Q: The target is a nucleotidyltransferase domain-containing protein from a Chloroflexota bacterium.

Target sequence: MVRTPAQVRRLIREYVRALESMIQVERVILYGSYARGTPHEWSDIDVAVISRDFASKDQWSRQTMLAKADGVNPALRGAMIESLGYSVGEYTRAHRQSFLGEIKRTGKTVYKRRSPRKPNHKGQHRRA

Starting minibinder: QRFLNFEKMSREELFYAFEAAAKLARATFKQIVFKYRRAAAESKGPVSYSSLSPSDKEEFESLFKELGELLRIIFEILKIVQ

Computed backbone of the complex, before any changes:
């Protein structure tokens, strides 16, 4: 079944919610056929998951956590999300011609963690 | 991967281990194909292994080694699941 962009974004939001019990998700990038707008009935929803918590974890640990999130509810178990995890450092330093570099260049960011509002105490406006 | 003790895993844990290994194997294969396509574009034709840079050779070797390990893991899990 080919999903609409809205269905894909809803599933990705659910996936992020499931992941957040285990890791802090910084960004999710949709790539592959859904990002290109050419999905077919058997297409996976391909995503790269960027997390600060992946810097200390090997690929096995990352993929295990990503797979556990698939099992959180029935909608995710049937969604065919194919995910791969990267650290923030790997994302930042990805060479343009690498696999992650291609994902960054051709993919669509479909989730990004909002930065907390910076504390601001510039009270120099007044006072004597 | 340095150590995985599948014999101590519950059925649910084995399911997630299988799914993780399968997902990573597919991703590793995609990376191999991507790297080959880049090398082919640079050579304007079929890839000659002898013409690859030392870093490209090392990267191909690493990816193929990882793929082989993942396939072995998948087979080991299949043998254990009852």
């Amino acid at each position: 079944m080919v999903r609409t962009p809205a269905q894909v974004r809803r599933l990705i939001r659910e996936y992020v919610r499931a992941l957040e019990s285990m890791i802090q998700v910084e960004r999710v990038i949709l790539y592959g056929s859904y990002a290109r707008g050419t999905p077919h009935e058997w297409s996976d929803i391909d995503v790269a998951v960027i997390s600060r918590d992946f810097a200390s974890k090997d690929q096995w640990s990352r993929q295990t956590m990503l797979a556990k999130a698939d099992g959180v509810n029935p909608a995710l178990r049937g969604a065919m999300i194919e995910s791969l995890g990267y650290s923030v450092g790997e994302y930042t330093r990805a060479h343009r011609q690498s696999f992650l570099g291609e994902i960054k260049r051709t993919g669509k960011t479909v989730y990004k963690r909002r930065s907390p509002r910076k504390p601001n105490h510039k009270g120099q406006h007044r006072r004597a | 991967q340095r150590f995985l003790n599948f014999e101590k895993m519950s059925r649910e844990e084995l399911f997630y281990a299988f799914e993780a290994a399968a997902k990573l194997a597919r991703a590793t294969f995609k990376q191999i194909v991507f790297k080959y396509r880049r090398a082919a574009a640079e050579s304007k034709g079929p890839v000659s292994y002898s013409s690859l840079s030392p870093s490209d050779k090392e990267e191909f070797e690493s990816l193929f080694k990882e793929l082989g390990e993942l396939l072995r893991i998948i087979f080991e899990i299949l043998k254990i699941v009852q």

A: Every structure and every shift in binding here comes from computation, not experiment.

Q: Round 1 makes the swap Ala20→Val in the binder's first helix. How does it fare?

A: It outperforms the starting design in silico and becomes the current lead. The starting binder cannot be placed reliably on the target, whereas Val20 now nestles against the target's Trp60, Gln63 and Thr64. Its larger nonpolar side chain probably fills space that alanine leaves open along this target helix.

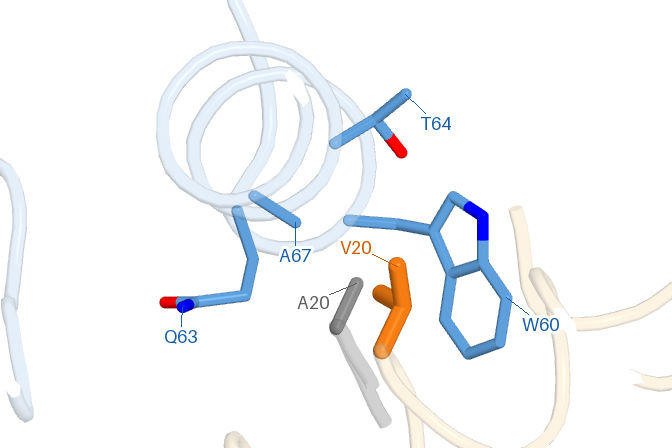
Ala20→Val, with the old side chain in gray, the new one in orange, and target residues Trp60, Gln63, Thr64 and Ala67 in blue. Dashes in these pictures mark polar contacts in a single prediction; the text follows the consensus of the predictions, so the two can differ.

Q: What about Ala21→Val + Phe34→Thr, in the same helix?

A: The pair underperforms the current lead by a wide margin in silico. Ala21 normally lies against the target's Trp60, and Phe34 against its Ser98, Phe99 and Glu102. The variant has no dependable binding arrangement, so crowding at 21 and loss of the ring at 34 remain only possible explanations.

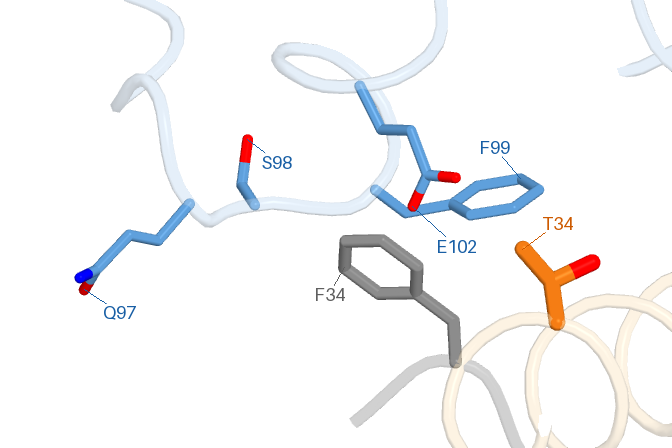
Phe34→Thr beside target residues Gln97, Ser98, Phe99 and Glu102.

Q: And Ala21→Arg + Lys23→Asp + Arg26→Lys?

A: This underperforms heavily in silico, and the binder's placement again becomes uncertain. In the current lead, Ala21 meets the target's Trp60, while Lys23 and Arg26 form salt bridges to its Asp70 and Glu82. Aspartate could repel those acids, and arginine may be too bulky at 21, but the effects cannot be separated.

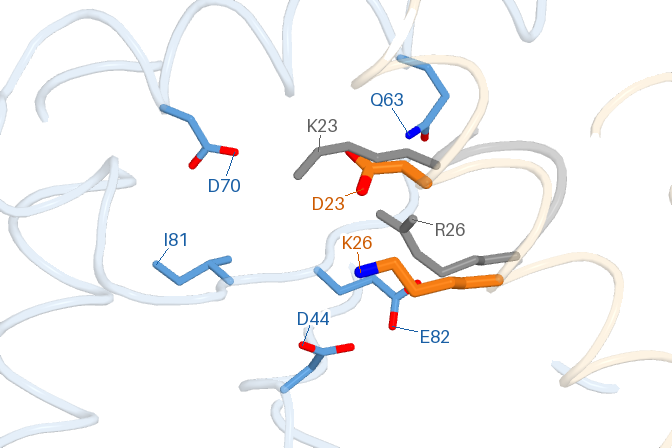
Lys23→Asp and Arg26→Lys near target residues Asp44, Gln63, Asp70 and Glu82.

Q: Round 4 tries Tyr16→Phe + Leu70→Phe, in the binder's first and second helices. What happens?

A: In silico it greatly outperforms the current lead, and both swaps carry forward. Tyr16 only grazes the target's Lys68, but Phe16 settles against Thr64, Ala67 and Lys68. Shedding the hydroxyl may suit the nonpolar parts of these side chains. Leu70 brushes the target's Trp60, and Phe70 brushes both Gln59 and Trp60. The contacts change more at 16, although either swap could contribute.

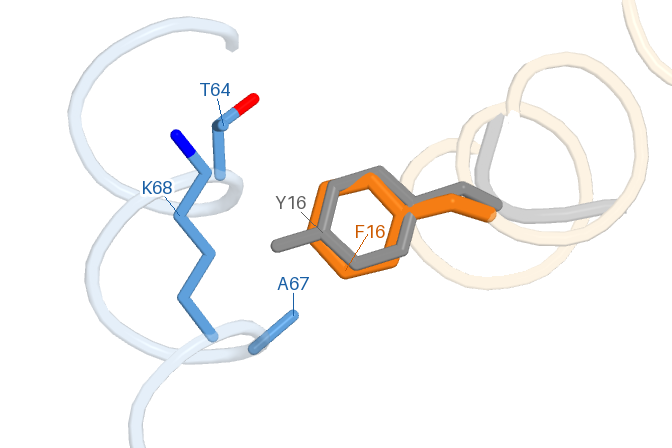
Tyr16→Phe with target residues Thr64, Ala67 and Lys68.

Q: How does Phe16→Tyr + Lys30→Tyr + Phe34→Leu compare?

A: It underperforms sharply in silico. Tyr16 keeps only the target's Ala67, and Leu34 loses its Ser98. Position 30 trades a salt bridge with the target's Asp46 for contact with Phe99. Elsewhere, the binder's Lys23 loses its bridge to the target's Glu82, and new bridges from the binder's Arg2 and Arg26 apparently cannot compensate.

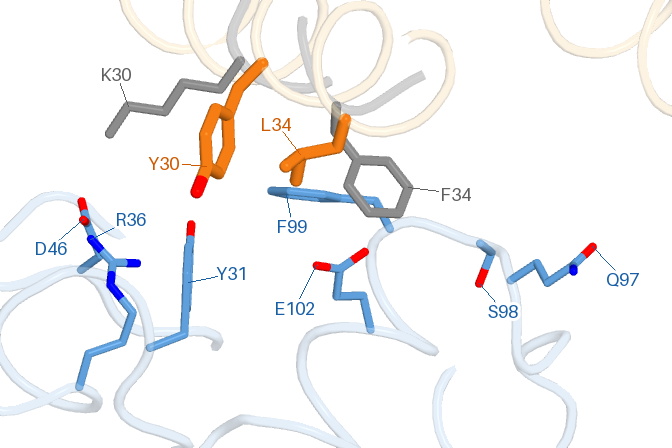
Phe34→Leu and Lys30→Tyr among target residues including Asp46, Ser98, Phe99 and Glu102.

Q: What does Ala27→Leu do alone, midway along the first helix?

A: It ties with the current lead in silico and is set aside. Leucine keeps alanine's contact with the target's Leu84 and also reaches Glu82. That glutamate switches its salt bridge from the binder's Lys23 to Lys30, so gains and losses may cancel.

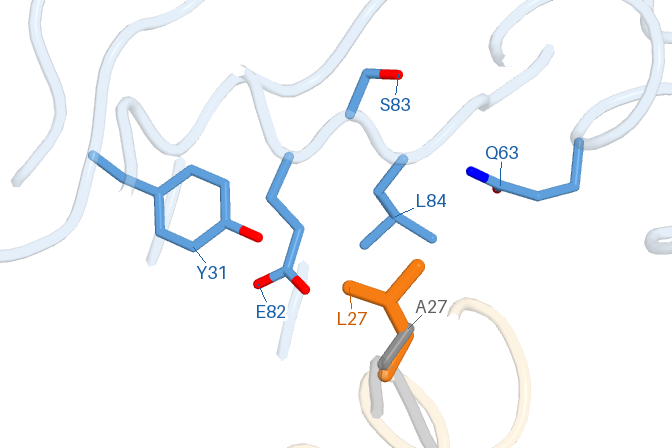
Ala27→Leu near target residues Tyr31, Glu82, Ser83 and Leu84.

Q: Round 7 is Phe16→Trp + Phe34→Leu. What is the result?

A: It underperforms by a long way in silico. Trp16 retains the target's Ala67 and Lys68 but loses Thr64, and Leu34 again misses its Ser98. The binder's Leu4 also leaves the target's Trp60, though binder Arg38 gains a bridge to Glu102. Shape may matter here, since both replacements are still hydrophobic.

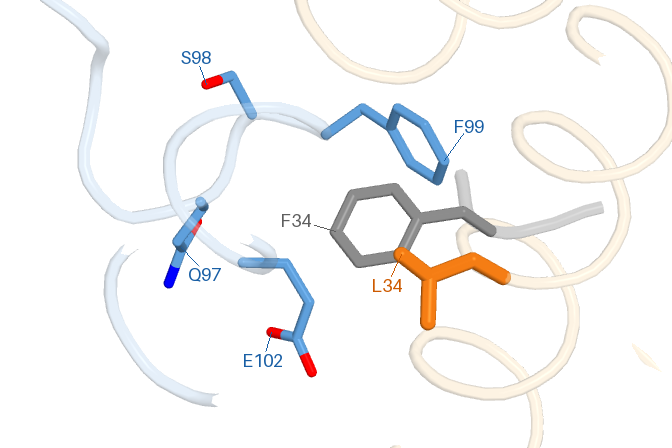
Phe34→Leu alongside target residues Gln97, Ser98, Phe99 and Glu102.

Q: What comes of Ala21→Met + Lys23→Asn?

A: The design strongly underperforms in silico. Met21 touches the target's Trp60, as alanine does. Asn23 keeps the target's Gln63 but gives up Ala67 and the salt bridges to Asp70 and Glu82. Losing a long, positive side chain beside those acids is a plausible cause, though methionine may share the blame.

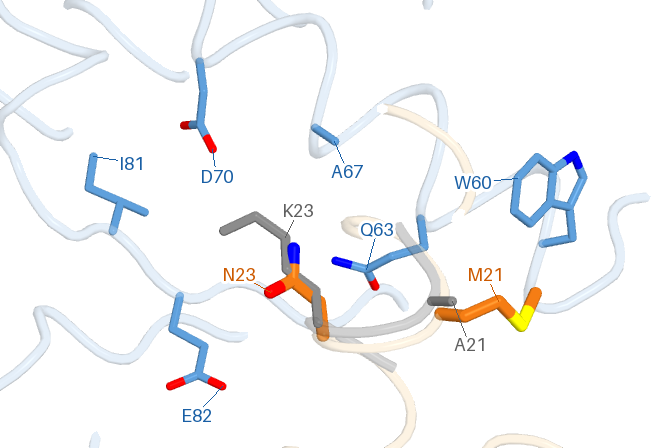
Lys23→Asn and Ala21→Met with target residues including Trp60, Gln63, Asp70 and Glu82.

Q: And Lys23→Asn + Lys30→Tyr + Arg38→Asn?

A: This underperforms the current lead in silico. Asn23 hydrogen-bonds to the target's Gln63 and Glu82 in place of lysine's salt bridges. Tyr30 loses the bridge to the target's Asp46 and finds no lasting partner. Asn38 merely skims the target's Gln97, to which arginine hydrogen-bonds. Each swap removes a positive charge, which probably suits this largely acidic surface poorly.

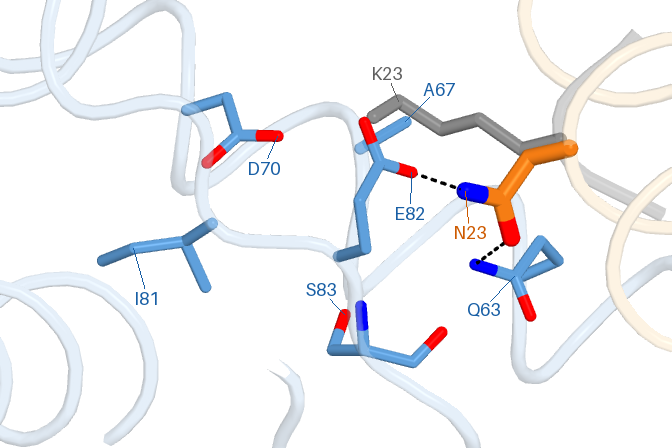
Lys23→Asn near target residues Gln63, Ala67, Asp70 and Glu82.

Q: Round 10 changes only Leu24→Asn, in the first helix. How does that go?

A: In silico, it underperforms severely. Leu24 rests against the target's Gln59, Trp60 and Gln63, while asparagine reaches only Gln63. Other contacts shift too, with the binder's Lys23 moving from the target's Gln63 to the backbone of Ile81. Because the swap stands alone, it is good evidence that the predictions favor a hydrophobic side chain here, presumably to cover the tryptophan ring.

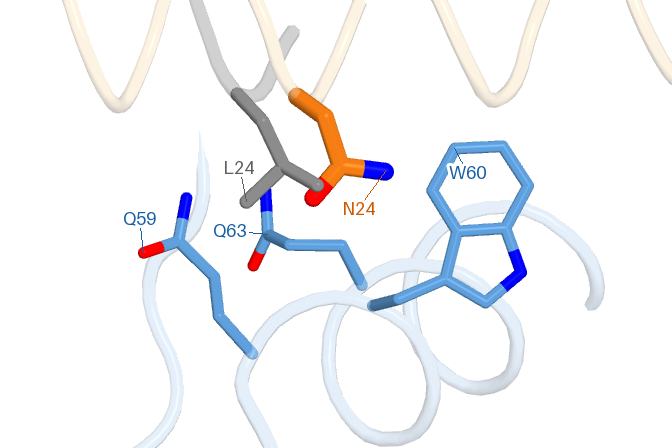
Leu24→Asn with target residues Gln59, Trp60 and Gln63.

Q: What about Arg2→Tyr + Glu19→Thr + Ala27→Leu?

A: The combination outperforms the current lead in silico, and all three swaps are kept. In the binder's opening loop, Arg2 has no stable partner, whereas Tyr2 lies against the target's Asp58 and Trp60. Position 19 makes no lasting contact either way. Leu27 again adds the target's Glu82, whose bridge moves from binder Lys23 to Lys30, and binder Arg26 gains a bridge to the target's Asp44. Since Leu27 alone is neutral, Tyr2 is a likely contributor, but Thr19 or a joint effect cannot be excluded.

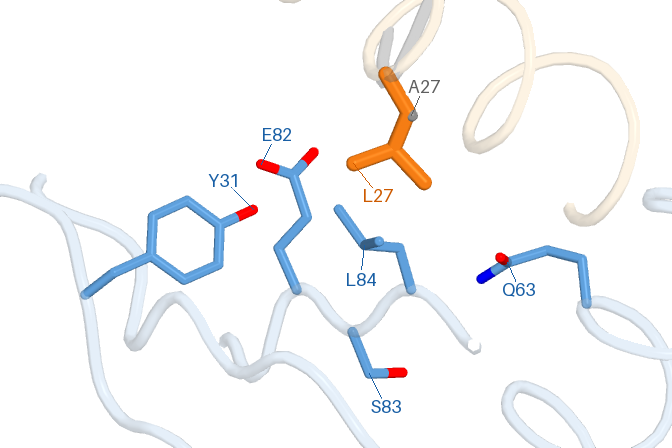
Ala27→Leu among target residues Tyr31, Gln63, Glu82, Ser83 and Leu84.

Q: How does Glu42→Lys fare, toward the far end of the first helix?

A: It performs about the same in silico, so the current lead stays. Glu42 only brushes the target's Gln97, and lysine makes no persistent contact. The position seems too peripheral for a charge reversal to matter.

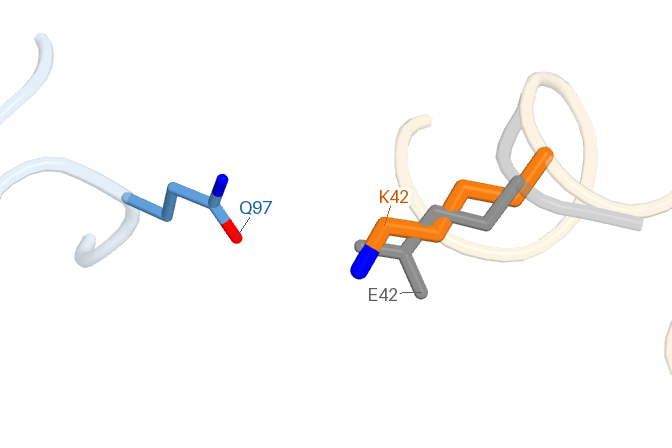
Glu42→Lys beside the target's Gln97.

Q: Round 13 brings Phe16→Asp + Arg26→His. What follows?

A: It underperforms in silico. Asp16 abandons the target's Thr64, Ala67 and Lys68. His26 still touches the target's Glu82 but lacks arginine's bridges to Asp44 and Glu82, as expected of a shorter, mostly neutral side chain. Lost nonpolar contact and lost charge pairing could both count.

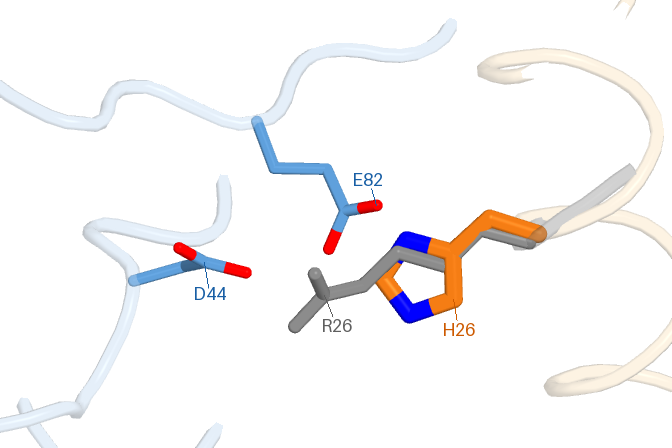
Arg26→His with target residues Asp44 and Glu82.

Q: And Ala17→Phe + Phe34→Ala?

A: That pair also underperforms in silico. Position 17 touches the target's Trp60 with either side chain. Phe34 spans the target's Gln97, Ser98, Phe99 and Glu102, whereas alanine reaches only Phe99. A new bridge from binder Arg38 to the target's Glu102 seems not to offset the changes.

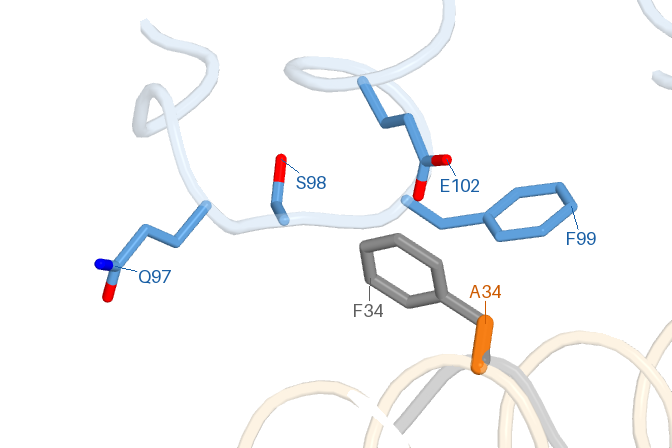
Phe34→Ala near target residues Gln97, Ser98, Phe99 and Glu102.

Q: What is the effect of Phe15→Lys + Ala41→Arg + Ser48→Ile?

A: The variant roughly matches the current lead in silico and is not adopted. Binder positions 15 and 41 sit in the first helix and 48 in a loop. None holds on to the target before or after, which probably explains the tolerance.

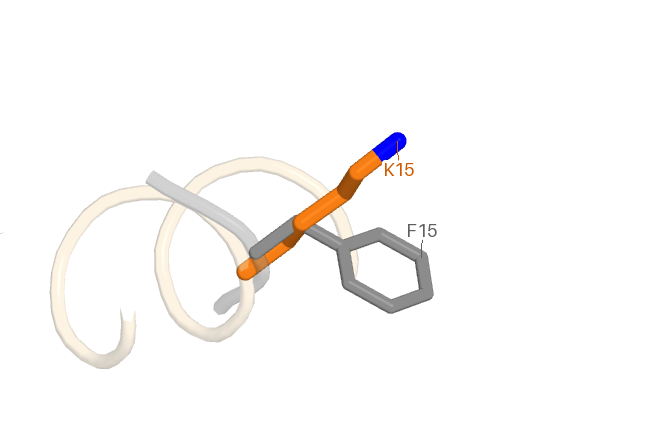
Phe15→Lys, with no target residue near enough to be shown.

Q: Round 16 tries Tyr2→Ser + Val20→Met + Phe34→Gln. How does it compare?

A: It underperforms substantially in silico. Ser2 lets go of the target's Asp58 and Trp60, and Gln34 loses its Gln97 and Ser98. Met20 keeps valine's partners, yet nearby binder residues slip: Phe16 loses the target's Lys68, and Lys23 its Ala67 and Asp70. Methionine may be nudging the helix, although the missing aromatic rings could matter as much.

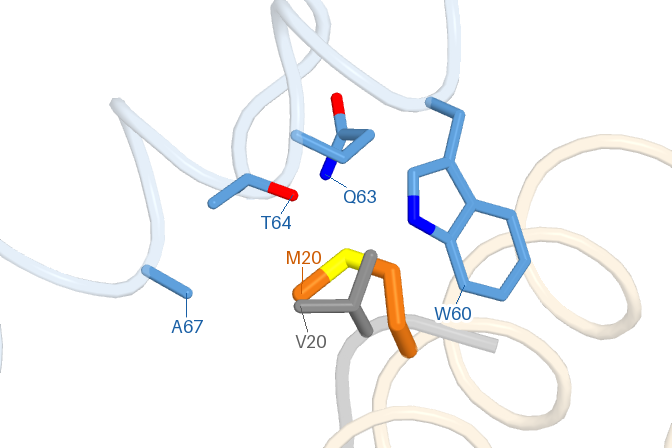
Val20→Met with target residues Trp60, Gln63, Thr64 and Ala67.

Q: What about Leu4→Ile + Phe16→Trp + Val20→Gln?

A: In silico, this underperforms by a large margin. Ile4, in the opening loop, preserves contact with the target's Trp60, but Trp16 loses its Lys68. Gln20 keeps the target's Trp60, reaches Ala67 and hydrogen-bonds to Gln63, while binder Lys23 comes away from both Gln63 and Ala67. The larger residues at 16 and 20 may disturb a close fit despite the added hydrogen bond.

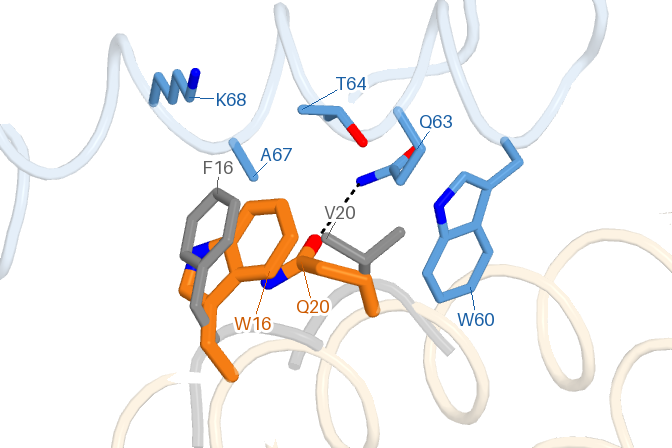
Val20→Gln and Phe16→Trp beside target residues Trp60, Gln63, Thr64, Ala67 and Lys68.

Q: And Val20→Thr + Lys30→Met + Glu66→Asp?

A: It greatly underperforms in silico. Thr20 keeps the target's Trp60 and Gln63 but brings a hydroxyl to that contact. Met30 forfeits the bridges to the target's Asp46 and Glu82, only grazing Tyr31. In the second helix, Asp66 turns a faint contact with the target's Gln59 into a hydrogen bond. Binder Arg26 picks up the target's Asp46, but binder Lys23 and Leu27 lose some packing. Lost charge at 30 and added polarity at 20 are both plausible causes.

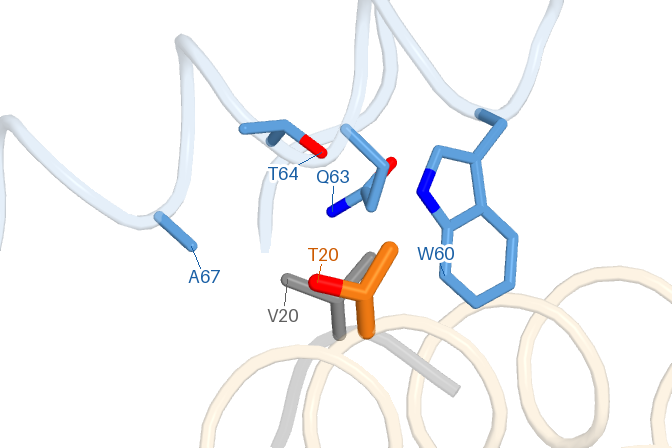
Val20→Thr near target residues Trp60, Gln63, Thr64 and Ala67.

Q: Which design comes out best overall?

A: The one from round 11, which far outperforms the start in silico and has a confidently predicted interface. It carries Arg2→Tyr + Tyr16→Phe + Glu19→Thr + Ala20→Val + Ala27→Leu + Leu70→Phe.

Final sequence: QYFLNFEKMSREELFFAFTVAAKLARLTFKQIVFKYRRAAAESKGPVSYSSLSPSDKEEFESLFKELGEFLRIIFEILKIVQ

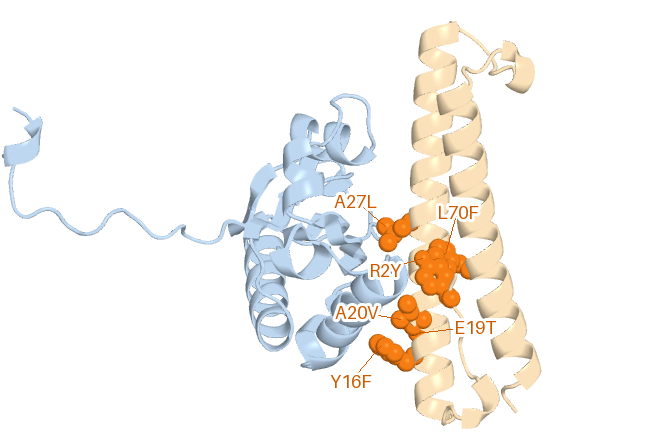
The final complex, with the target in pale blue, the binder in pale orange and side chains that differ from the start as orange spheres.

Q: So what does this target want from a binder?

A: The predictions favor a long helix with positive charges between nonpolar patches. One patch covers the target's Trp60 and Gln63, where single swaps support the binder's Val20 over alanine and Leu24 over asparagine. The binder's Tyr2, Leu4, Ala17, Ala21, Phe70 and Ile73 complete the shell around that tryptophan, and Phe16 covers the target's Thr64, Ala67 and Lys68.

In the middle, the predictions favor long basic side chains: Lys23 for the target's Asp70, Arg26 for its Asp44 and Glu82, and Lys30 for its Asp46 and Glu82. Farther along, they favor an aromatic Phe34 against the target's Phe99 and its neighbors, with binder Arg38 reaching the backbone of the target's Gln97.

They disfavor a polar residue like asparagine at 24. Designs that remove the central charges, replace Phe16 or Phe34, enlarge Ala21, or make position 20 longer or polar also fare worse, though that evidence comes from combined swaps. Binder positions 15, 41, 42 and 48 tolerate the changes tried, with no predicted gain.